Minibinder variants against the Archangiaceae head protein

Target sequence, which may be one domain of the head protein: MTIFKRILEAQERLGEAHEDAQSPEEKESFRLAIDALWFIWTNGQTDEFADYRKDAEADAPARVVAAFSTREEAEAWLSANPKPPNSAYVLIADEYHLVMCSRERGIRALAPHPTLELHLEELMRGGLPPAVAAFDTREEAKTWLASQAEPPGEAVIQIGGEHFLAVYYRNINYRALFPFSGVKGP

Starting minibinder, 65 residues: MKSEEQIKTLKKDLDEAEIGFQMHVSHYKFKLKGNEEKYEKVVEMLKNIYENFTELLIEEFLKED

Modelled complex:
């Protein structure tokens, strides 16, 4: 079933629920959900939304809106943005951070978030997938990853005998390498 | 001394931070349905993140004239 048909079916069911709802508050909640689907549709983002859902169903690492080499770069980017993306994820030196903003005071923070660590722990617990390739250096691995016409969202590789999770962030065309050796138990 | 407006804006910022926390809780309650242990661990981590942010909001508020 296509994403177009799934959105149409969801909108039809929400419309029925909206008609059946008894309270103004409940009707508003269904209206809000309908508006969100229409926003996706009218902004031409149905294919991007399908990709998001595919990643979520595969329990892939959360999407990021940007990636930075240093905290200073991330903070500069955040300070320069007139509408900072509150609640979005960014990578700083390949570590997940949550963008947190106050609306009234304009206070902005980048808080480390454990979503990747939790994901890596789960992959190790379930049996690490076999490495799809092995390299001597990070540079070789990055070159090989860049040569892929249709990279998977994530894949396990070996670099110098260590296992890494290679993640492709399609929305920003960024490739990250996350070492499994960096995972600490509870 | 803090003005009435300063107190009102702090309350709005704290309320919005609480909504952000509850949005995460609601999401993981759905996503991790049937995995209570993982859900509780994730919620505890989220509490820490949002508590640190609200502490920052309060610290910045206390610096104002």
């Amino acid at each position: 079933m296509t994403i177009f048909k799934r959105i149409l079916e969801a909108q039809e069911r929400l419309g029925e629920a909206h008609e059946d709802a008894q309270s103004p508050e409940e009707k508003e909640s269904f209206r809000l959900a309908i508006d969100a689907l229409w926003f996706i549709w009218t902004n031409g983002q149905t294919d991007e939304f399908a990709d998001y859902r595919k990643d979520a169903e595969a329990d892939a690492p959360a999407r990021v809106v940007a990636a930075f080499s240093t905290r200073e770069e991330a903070e500069a980017w955040l300070s320069a943005n007139p509408k900072p993306p509150n609640s979005a994820y960014v990578l700083i030196a390949d570590e997940y951070h949550l963008v947190m903003c106050s609306r009234e005071r304009g206070i902005r923070a980048l808080a480390p978030h454990p979503t990747l660590e939790l994901h890596l722990e789960e992959l190790m617990r379930g049996g690490l997938p076999p490495a799809v390739a092995a390299f001597d250096t990070r540079e070789e691995a990055k070159t090989w990853l860049a040569s892929q016409a249709e990279p998977p969202g994530e894949a396990v590789i070996q670099i110098g005998g260590e296992h890494f999770l290679a993640v492709y962030y399609r929305n920003i065309n960024y490739r990250a390498l996350f070492p499994f050796s960096g995972v600490k138990g509870p | 001394m803090k003005s009435e407006e300063q107190i009102k804006t702090l309350k709005k910022d704290l309320d919005e931070a609480e909504i952000g926390f509850q949005m995460h809780v609601s999401h993981y309650k759905f996503k991790l349905k049937g995995n209570e242990e993982k859900y509780e661990k994730v919620v505890e981590m989220l509490k820490n993140i949002y508590e640190n942010f609200t502490e920052l909001l309060i610290e910045e508020f206390l610096k104002e004239d």

The site runs from target strand residues M100, I107 and A109 past H113 and P114 to L118 on a helix. Beside this largely nonpolar surface lies a charged target loop of R103, E104 and R105. The binder's second helix covers the nonpolar stretch, while its first meets the loop, with binder D13 hydrogen bonding to the loop's backbone. All structures and binding effects here are computed, and none is measured. Each variant is compared with its parent, the best design so far.

The first variant carries I49→F, L57→Y and F61→M in the second helix. I49 rests on target M100 and H113, L57 on target I107, and F61 on target R105. Introducing these replacements is predicted to lower binding sharply. No reliable bound structure emerges. The larger rings may crowd the strands, but no single replacement can be blamed.

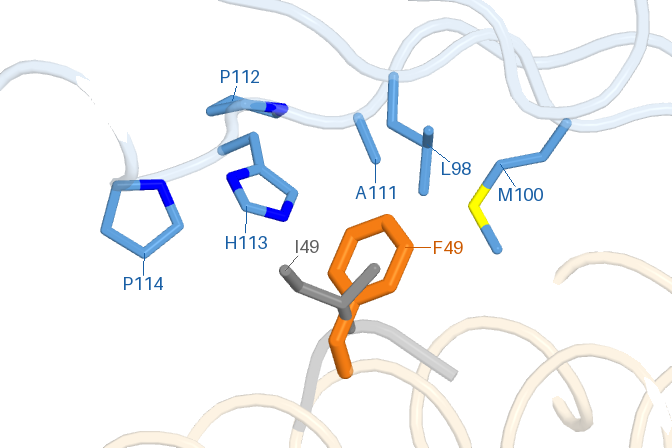
I49→F overlaid on the parent's pose near target M100 and H113, with the old side chain gray, the new one orange and target residues blue. Throughout, dashed lines are the polar contacts of just the one model drawn; the text follows the consensus of the predictions, so the two can differ.

E60→D and E64→L alter the binder's C-terminal end, where E60 lies against target I107 and E64 forms a salt bridge with target R105. This variant's predicted binding outperforms the parent's, and both replacements are kept. D60 takes over the salt bridge while still touching I107, and L64 lies along R105. The arginine may benefit from having an acid at its charged tip and a nonpolar partner beside its stem.

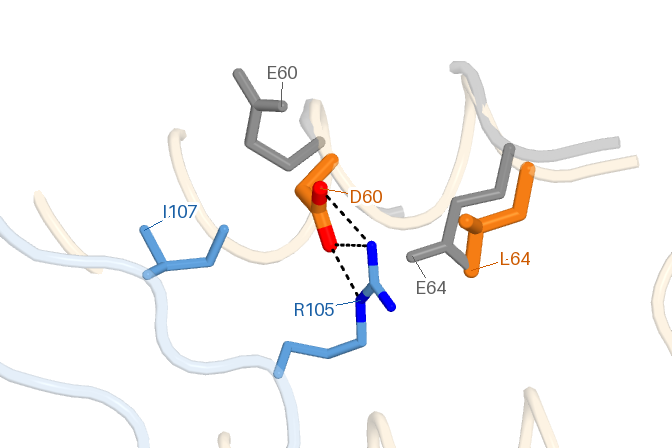
E60→D and E64→L beside target R105 and I107.

I49→T, F53→W and L56→V follow in the second helix. I49 contacts target M100 and H113, F53 covers target M100, C101, S102 and A109, and L56 grazes target I107 and A109. Where these replacements are made, modelled affinity slips. W53 reaches I107 as well, but T49 and V56 make only glancing contact. Binder L57 leaves I107, and binder D13 loses its backbone bond to target R105. Poorer packing at 49 or excess bulk at 53 could be responsible.

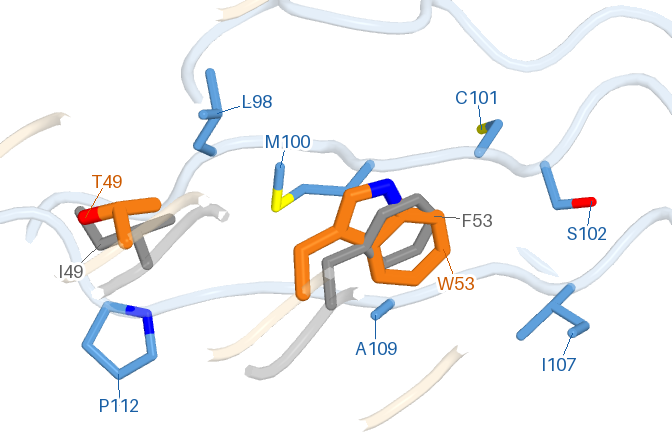
F53→W and I49→T near target M100, I107 and A109.

E16→I and F53→M change both helices. E16 forms a salt bridge with target R103, and F53 sits on the strands around target M100. In this mutant, predicted binding is greatly diminished, and the binder cannot be placed with confidence. Isoleucine cannot pair with a charge and methionine lacks the flat ring, so either loss may matter.

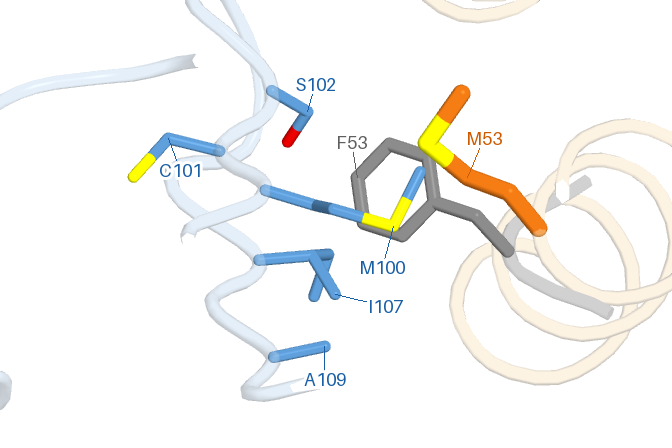
F53→M overlaid on the parent's pose near target M100, C101 and A109.

Y50→K, L56→M and L57→W come next. Y50 rests on target L98 and M100, L56 brushes target I107 and A109, and L57 leans on I107. Introducing the set is expected to weaken binding severely. The model settles on no dependable arrangement. A charge beside nonpolar residues and a bulky ring at I107 are both plausible causes.

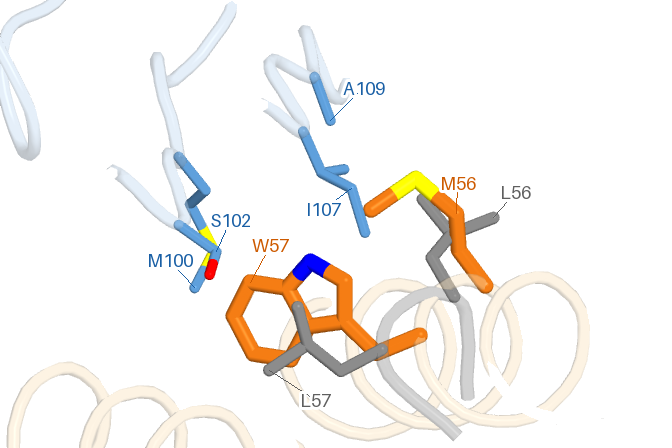
L57→W and L56→M near target I107 and A109.

Another variant combines M45→F, I49→P and D60→W. M45 touches target P114 and L118, I49 touches target M100 and H113, and D60 pairs with target R105. Its computed binding falls far below the parent's. F45 keeps the same partners, P49 hardly reaches the target, and W60 retains target I107 but has no salt bridge. Binder D13 trades its bonds to the target loop's backbone for side-chain ones. Proline probably also distorts the helix.

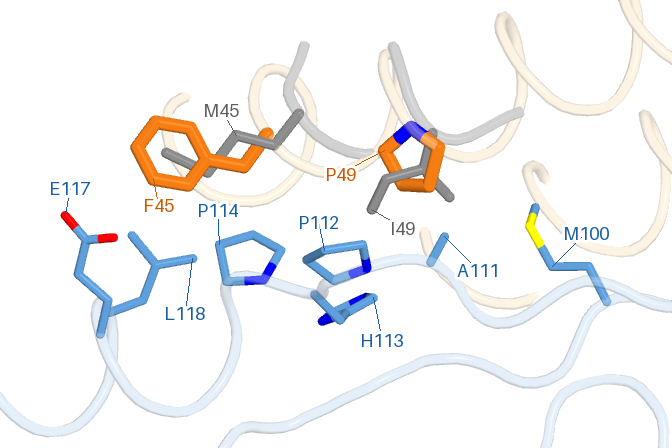
I49→P and M45→F near target M100, P114 and L118.

H24→M and F53→I are made together. H24, on the first helix, skims target Y89, L98 and H113, while F53 covers target M100 through S102 and A109. With these replacements, predicted affinity drops steeply. No trustworthy pose results. Branched isoleucine may fail to fill the space the ring occupies, though M24 could contribute.

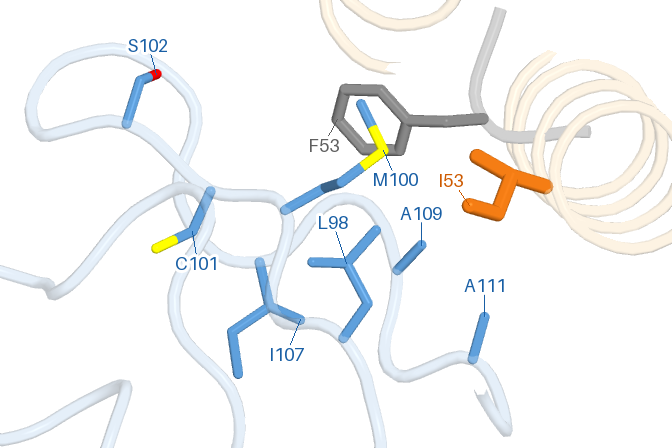
F53→I near target M100, S102 and A109.

T9→I, E16→D and Y28→F all lie in the first helix. T9 contacts target E104 and R105, E16 pairs with target R103, and Y28 just reaches target Y89 and T115. In this mutant, predicted binding is preserved, and the parent stays. I9 has the same neighbors, D16 keeps the salt bridge, and F28 makes no lasting contact. A shorter acid seems sufficient at 16.

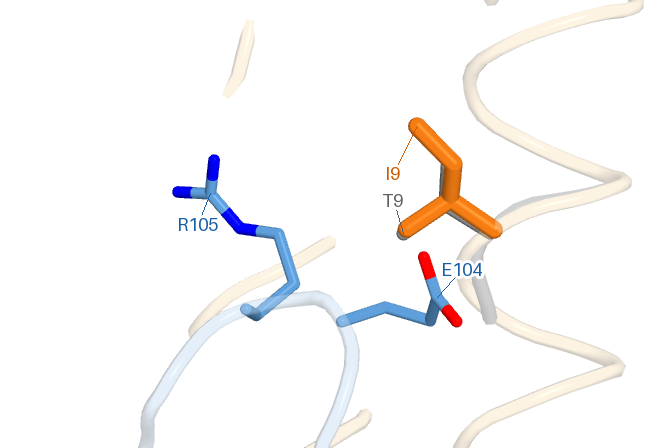
T9→I beside target E104 and R105.

I49→H, L56→V and D60→V return to the second helix. I49 sits on target M100 and H113, L56 grazes target I107, and D60 pairs with target R105. Introducing them is predicted to lower binding greatly. H49 shifts to target A111 and P112, bonding to the latter's backbone, and V56 remains peripheral. V60 touches I107 without the salt bridge, and binder K38 loses its pairing with target E122. The new hydrogen bond apparently cannot offset the lost packing and charge pairs.

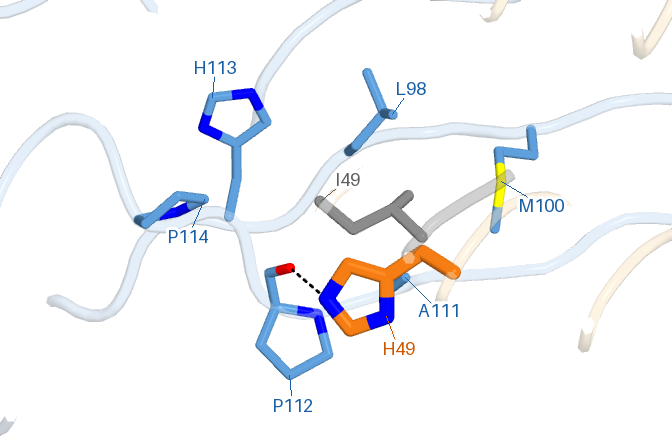
I49→H near target M100, A111, P112 and H113.

M45→K, F53→V and L64→R replace nonpolar residues. M45 lies on target P114 and L118, F53 on the strands around target M100, and L64 on target R105. The variant's modelled binding underperforms the parent's by a wide margin, and its placement is uncertain. Valine may be too small for the strand surface, and R64 may repel R105.

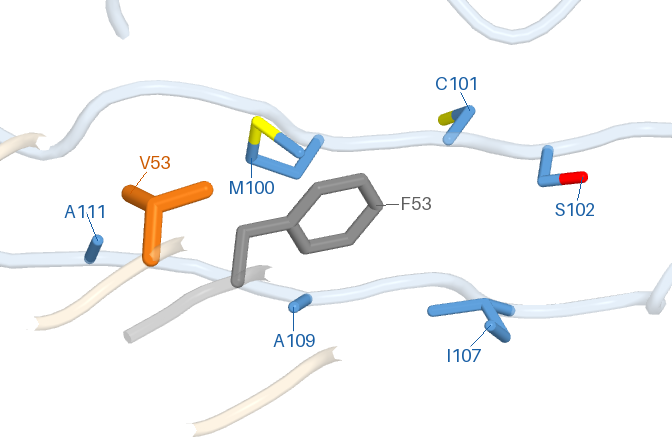
F53→V near target M100, C101 and A109.

K12→N, D60→Q and L64→D surround the charged loop, where K12 touches target E104 while D60 and L64 engage target R105. Where these replacements are made, expected affinity declines. N12 still touches E104, Q60 makes a backbone hydrogen bond with R105, and the salt bridge moves to D64. Binder D13 loses its backbone bonds to target R103 and R105. As with the starting design, the acid seems less useful bridging from 64 than from 60.

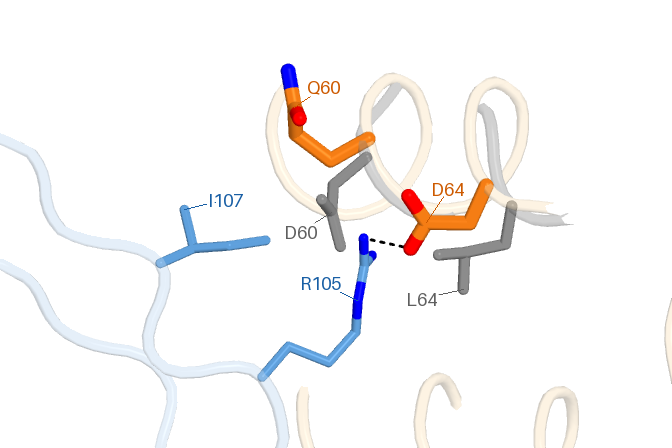
D60→Q and L64→D beside target R105 and I107.

K41→D is paired with L64→G. K41, on the second helix, rests on target L118 and forms a salt bridge with target E121, and L64 lies along target R105. In this mutant, predicted binding is diminished. Neither new residue holds a contact. Aspartate is probably unwelcome near E121, and glycine has no side chain to offer R105.

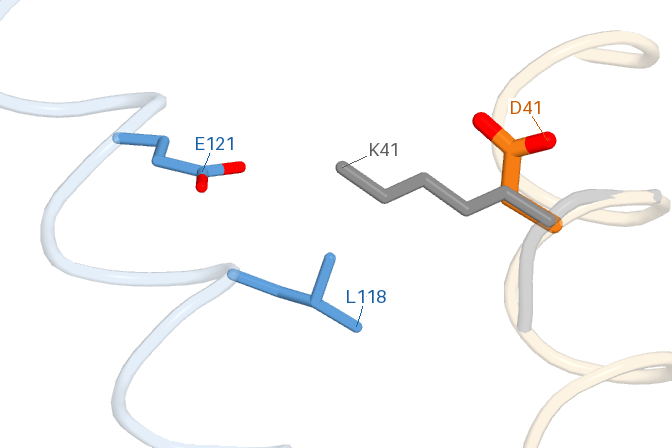
K41→D near target L118 and E121.

F53→S and D60→E change the ring over target M100 and A109 and the acid paired with target R105. Introducing both is predicted to reduce binding drastically. No credible complex is obtained. Because the starting design docks with E60, losing the ring is the likelier cause.

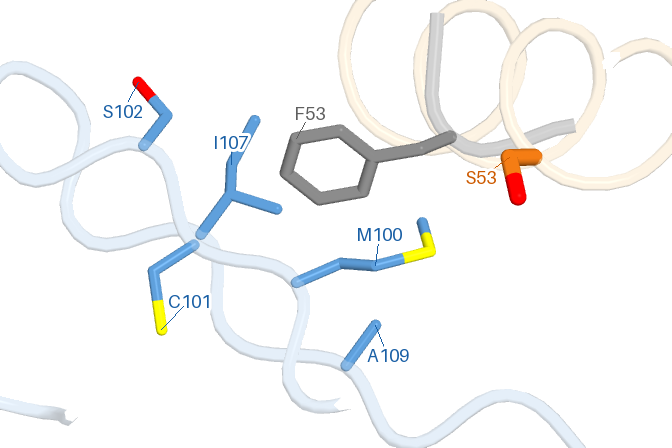
F53→S near target M100, S102 and A109.

T9→I, M45→Q and Y50→F span both helices. T9 touches target E104 and R105, M45 touches target P114 and L118, and Y50 touches target L98 and M100. This variant's computed binding surpasses the parent's, so all three are carried forward. I9 and F50 keep the same partners, and Q45 keeps only P114. The contacts do not explain the gain, although shedding hydroxyl groups at 9 and 50 may make those side chains easier to bury.

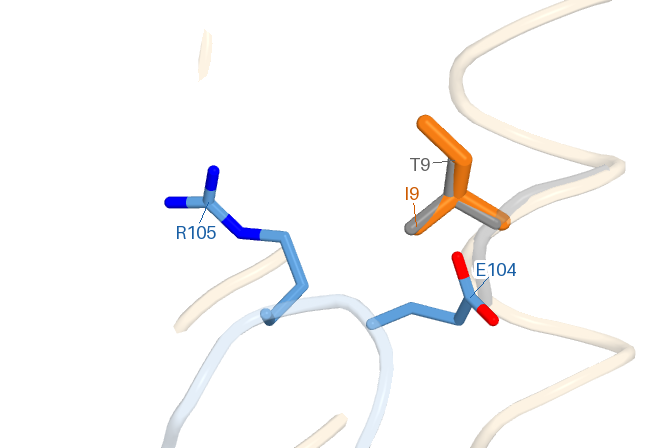
T9→I against target E104 and R105.

E5→K, H24→Q and L62→E are combined next. H24 now rests on target L98, while E5 and L62 have no regular target partner. With these replacements, predicted affinity climbs, and the variant becomes the parent. Q24 hydrogen bonds to target Y89 and H113, and binder Y28 gains a hydrogen bond to target T115. K5 and E62 stay off the interface, so the polar network is a likely explanation, though Q24 is not tested alone.

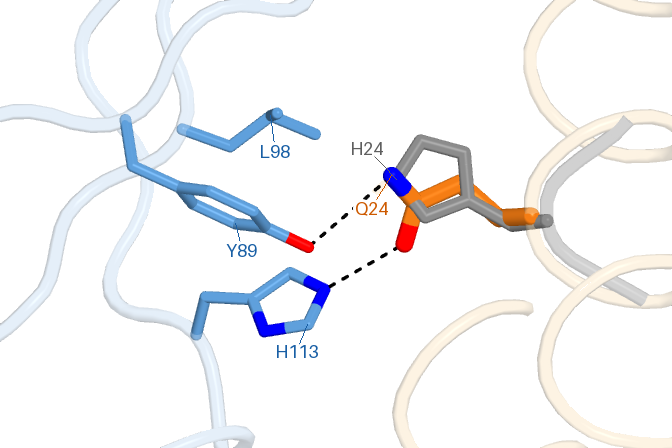
H24→Q near target Y89, L98 and H113.

Y28→F is made with E55→K. Y28 lies against target H113 and L118 and bonds to target T115, whereas E55 has no stable contact. In this mutant, modelled binding is about unchanged, and the parent is retained. F28 keeps the packing without the hydrogen bond, and K55 stays clear of the target. The hydroxyl therefore appears dispensable.

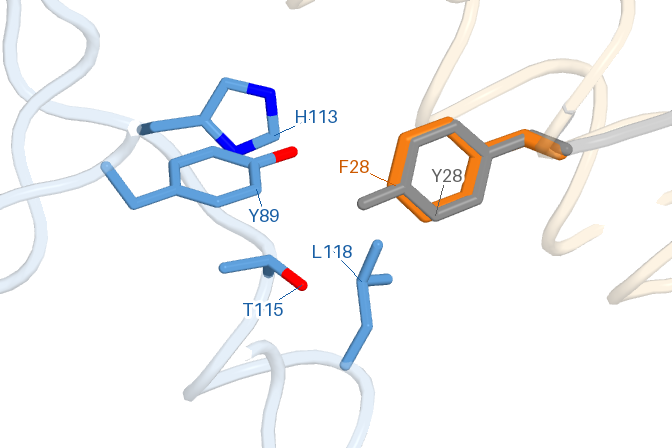
Y28→F near target H113, T115 and L118.

L10→F and L56→I accompany Y28→F in another variant. L10 has no steady partner on the target, L56 brushes target I107 and A109, and Y28 engages target H113, T115 and L118. Introducing the three is predicted to lower binding. F28 again packs without the hydrogen bond, F10 stays off the target, and I56 remains marginal, so the contacts leave the decline unexplained. Since F28 is tolerated in other variants, F10 or I56 may disturb the binder's own helices.

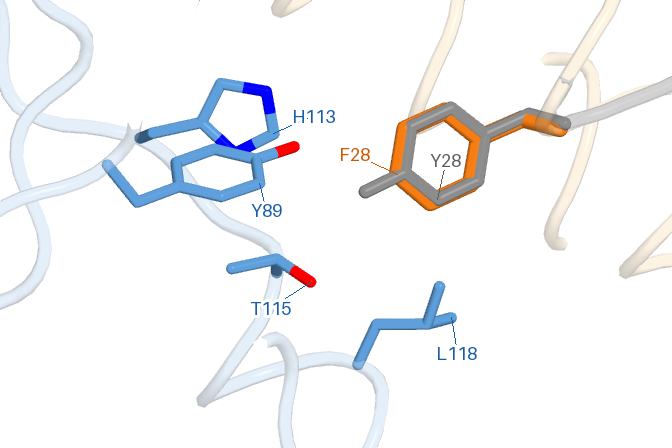
Y28→F with target Y89, H113, T115 and L118.

The best design overall carries E5→K, T9→I, H24→Q, M45→Q, Y50→F, E60→D, L62→E and E64→L. Its interface is confidently modelled, and its predicted binding is far better than the starting design's.

Final sequence: MKSEKQIKILKKDLDEAEIGFQMQVSHYKFKLKGNEEKYEKVVEQLKNIFENFTELLIEDFEKLD

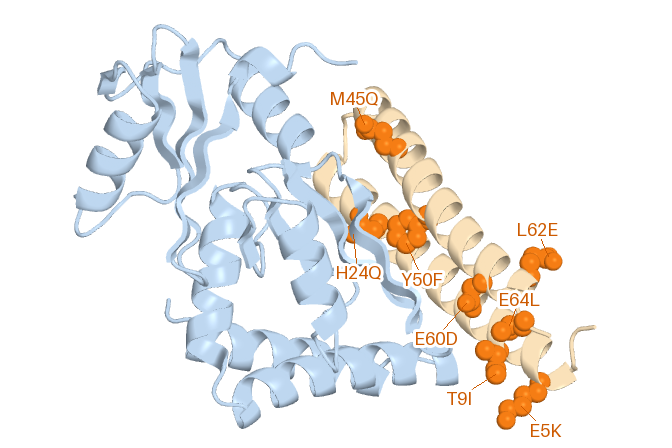
The final complex, with the target pale blue, the binder pale orange and side chains that differ from the start as orange spheres.

The predictions favor a nonpolar binder face of I49, F50, F53 and L57 over target L98, M100, I107 and A109. At the target's charged loop, they favor binder D13 against the backbone, an acid at 16 for target R103, and aspartate at 60 with leucine at 64 for target R105. Elsewhere they favor glutamine at 24 for target Y89 and H113, an aromatic ring at 28, and lysines at 31, 38 and 41 toward target D59, E122 and E121 respectively.

They argue against replacing I49 or F53, placing large rings at 57, putting charge or proline in the nonpolar face, and removing the acid at 60. Each of these changes is tried only alongside others, so the individual preferences remain inferences.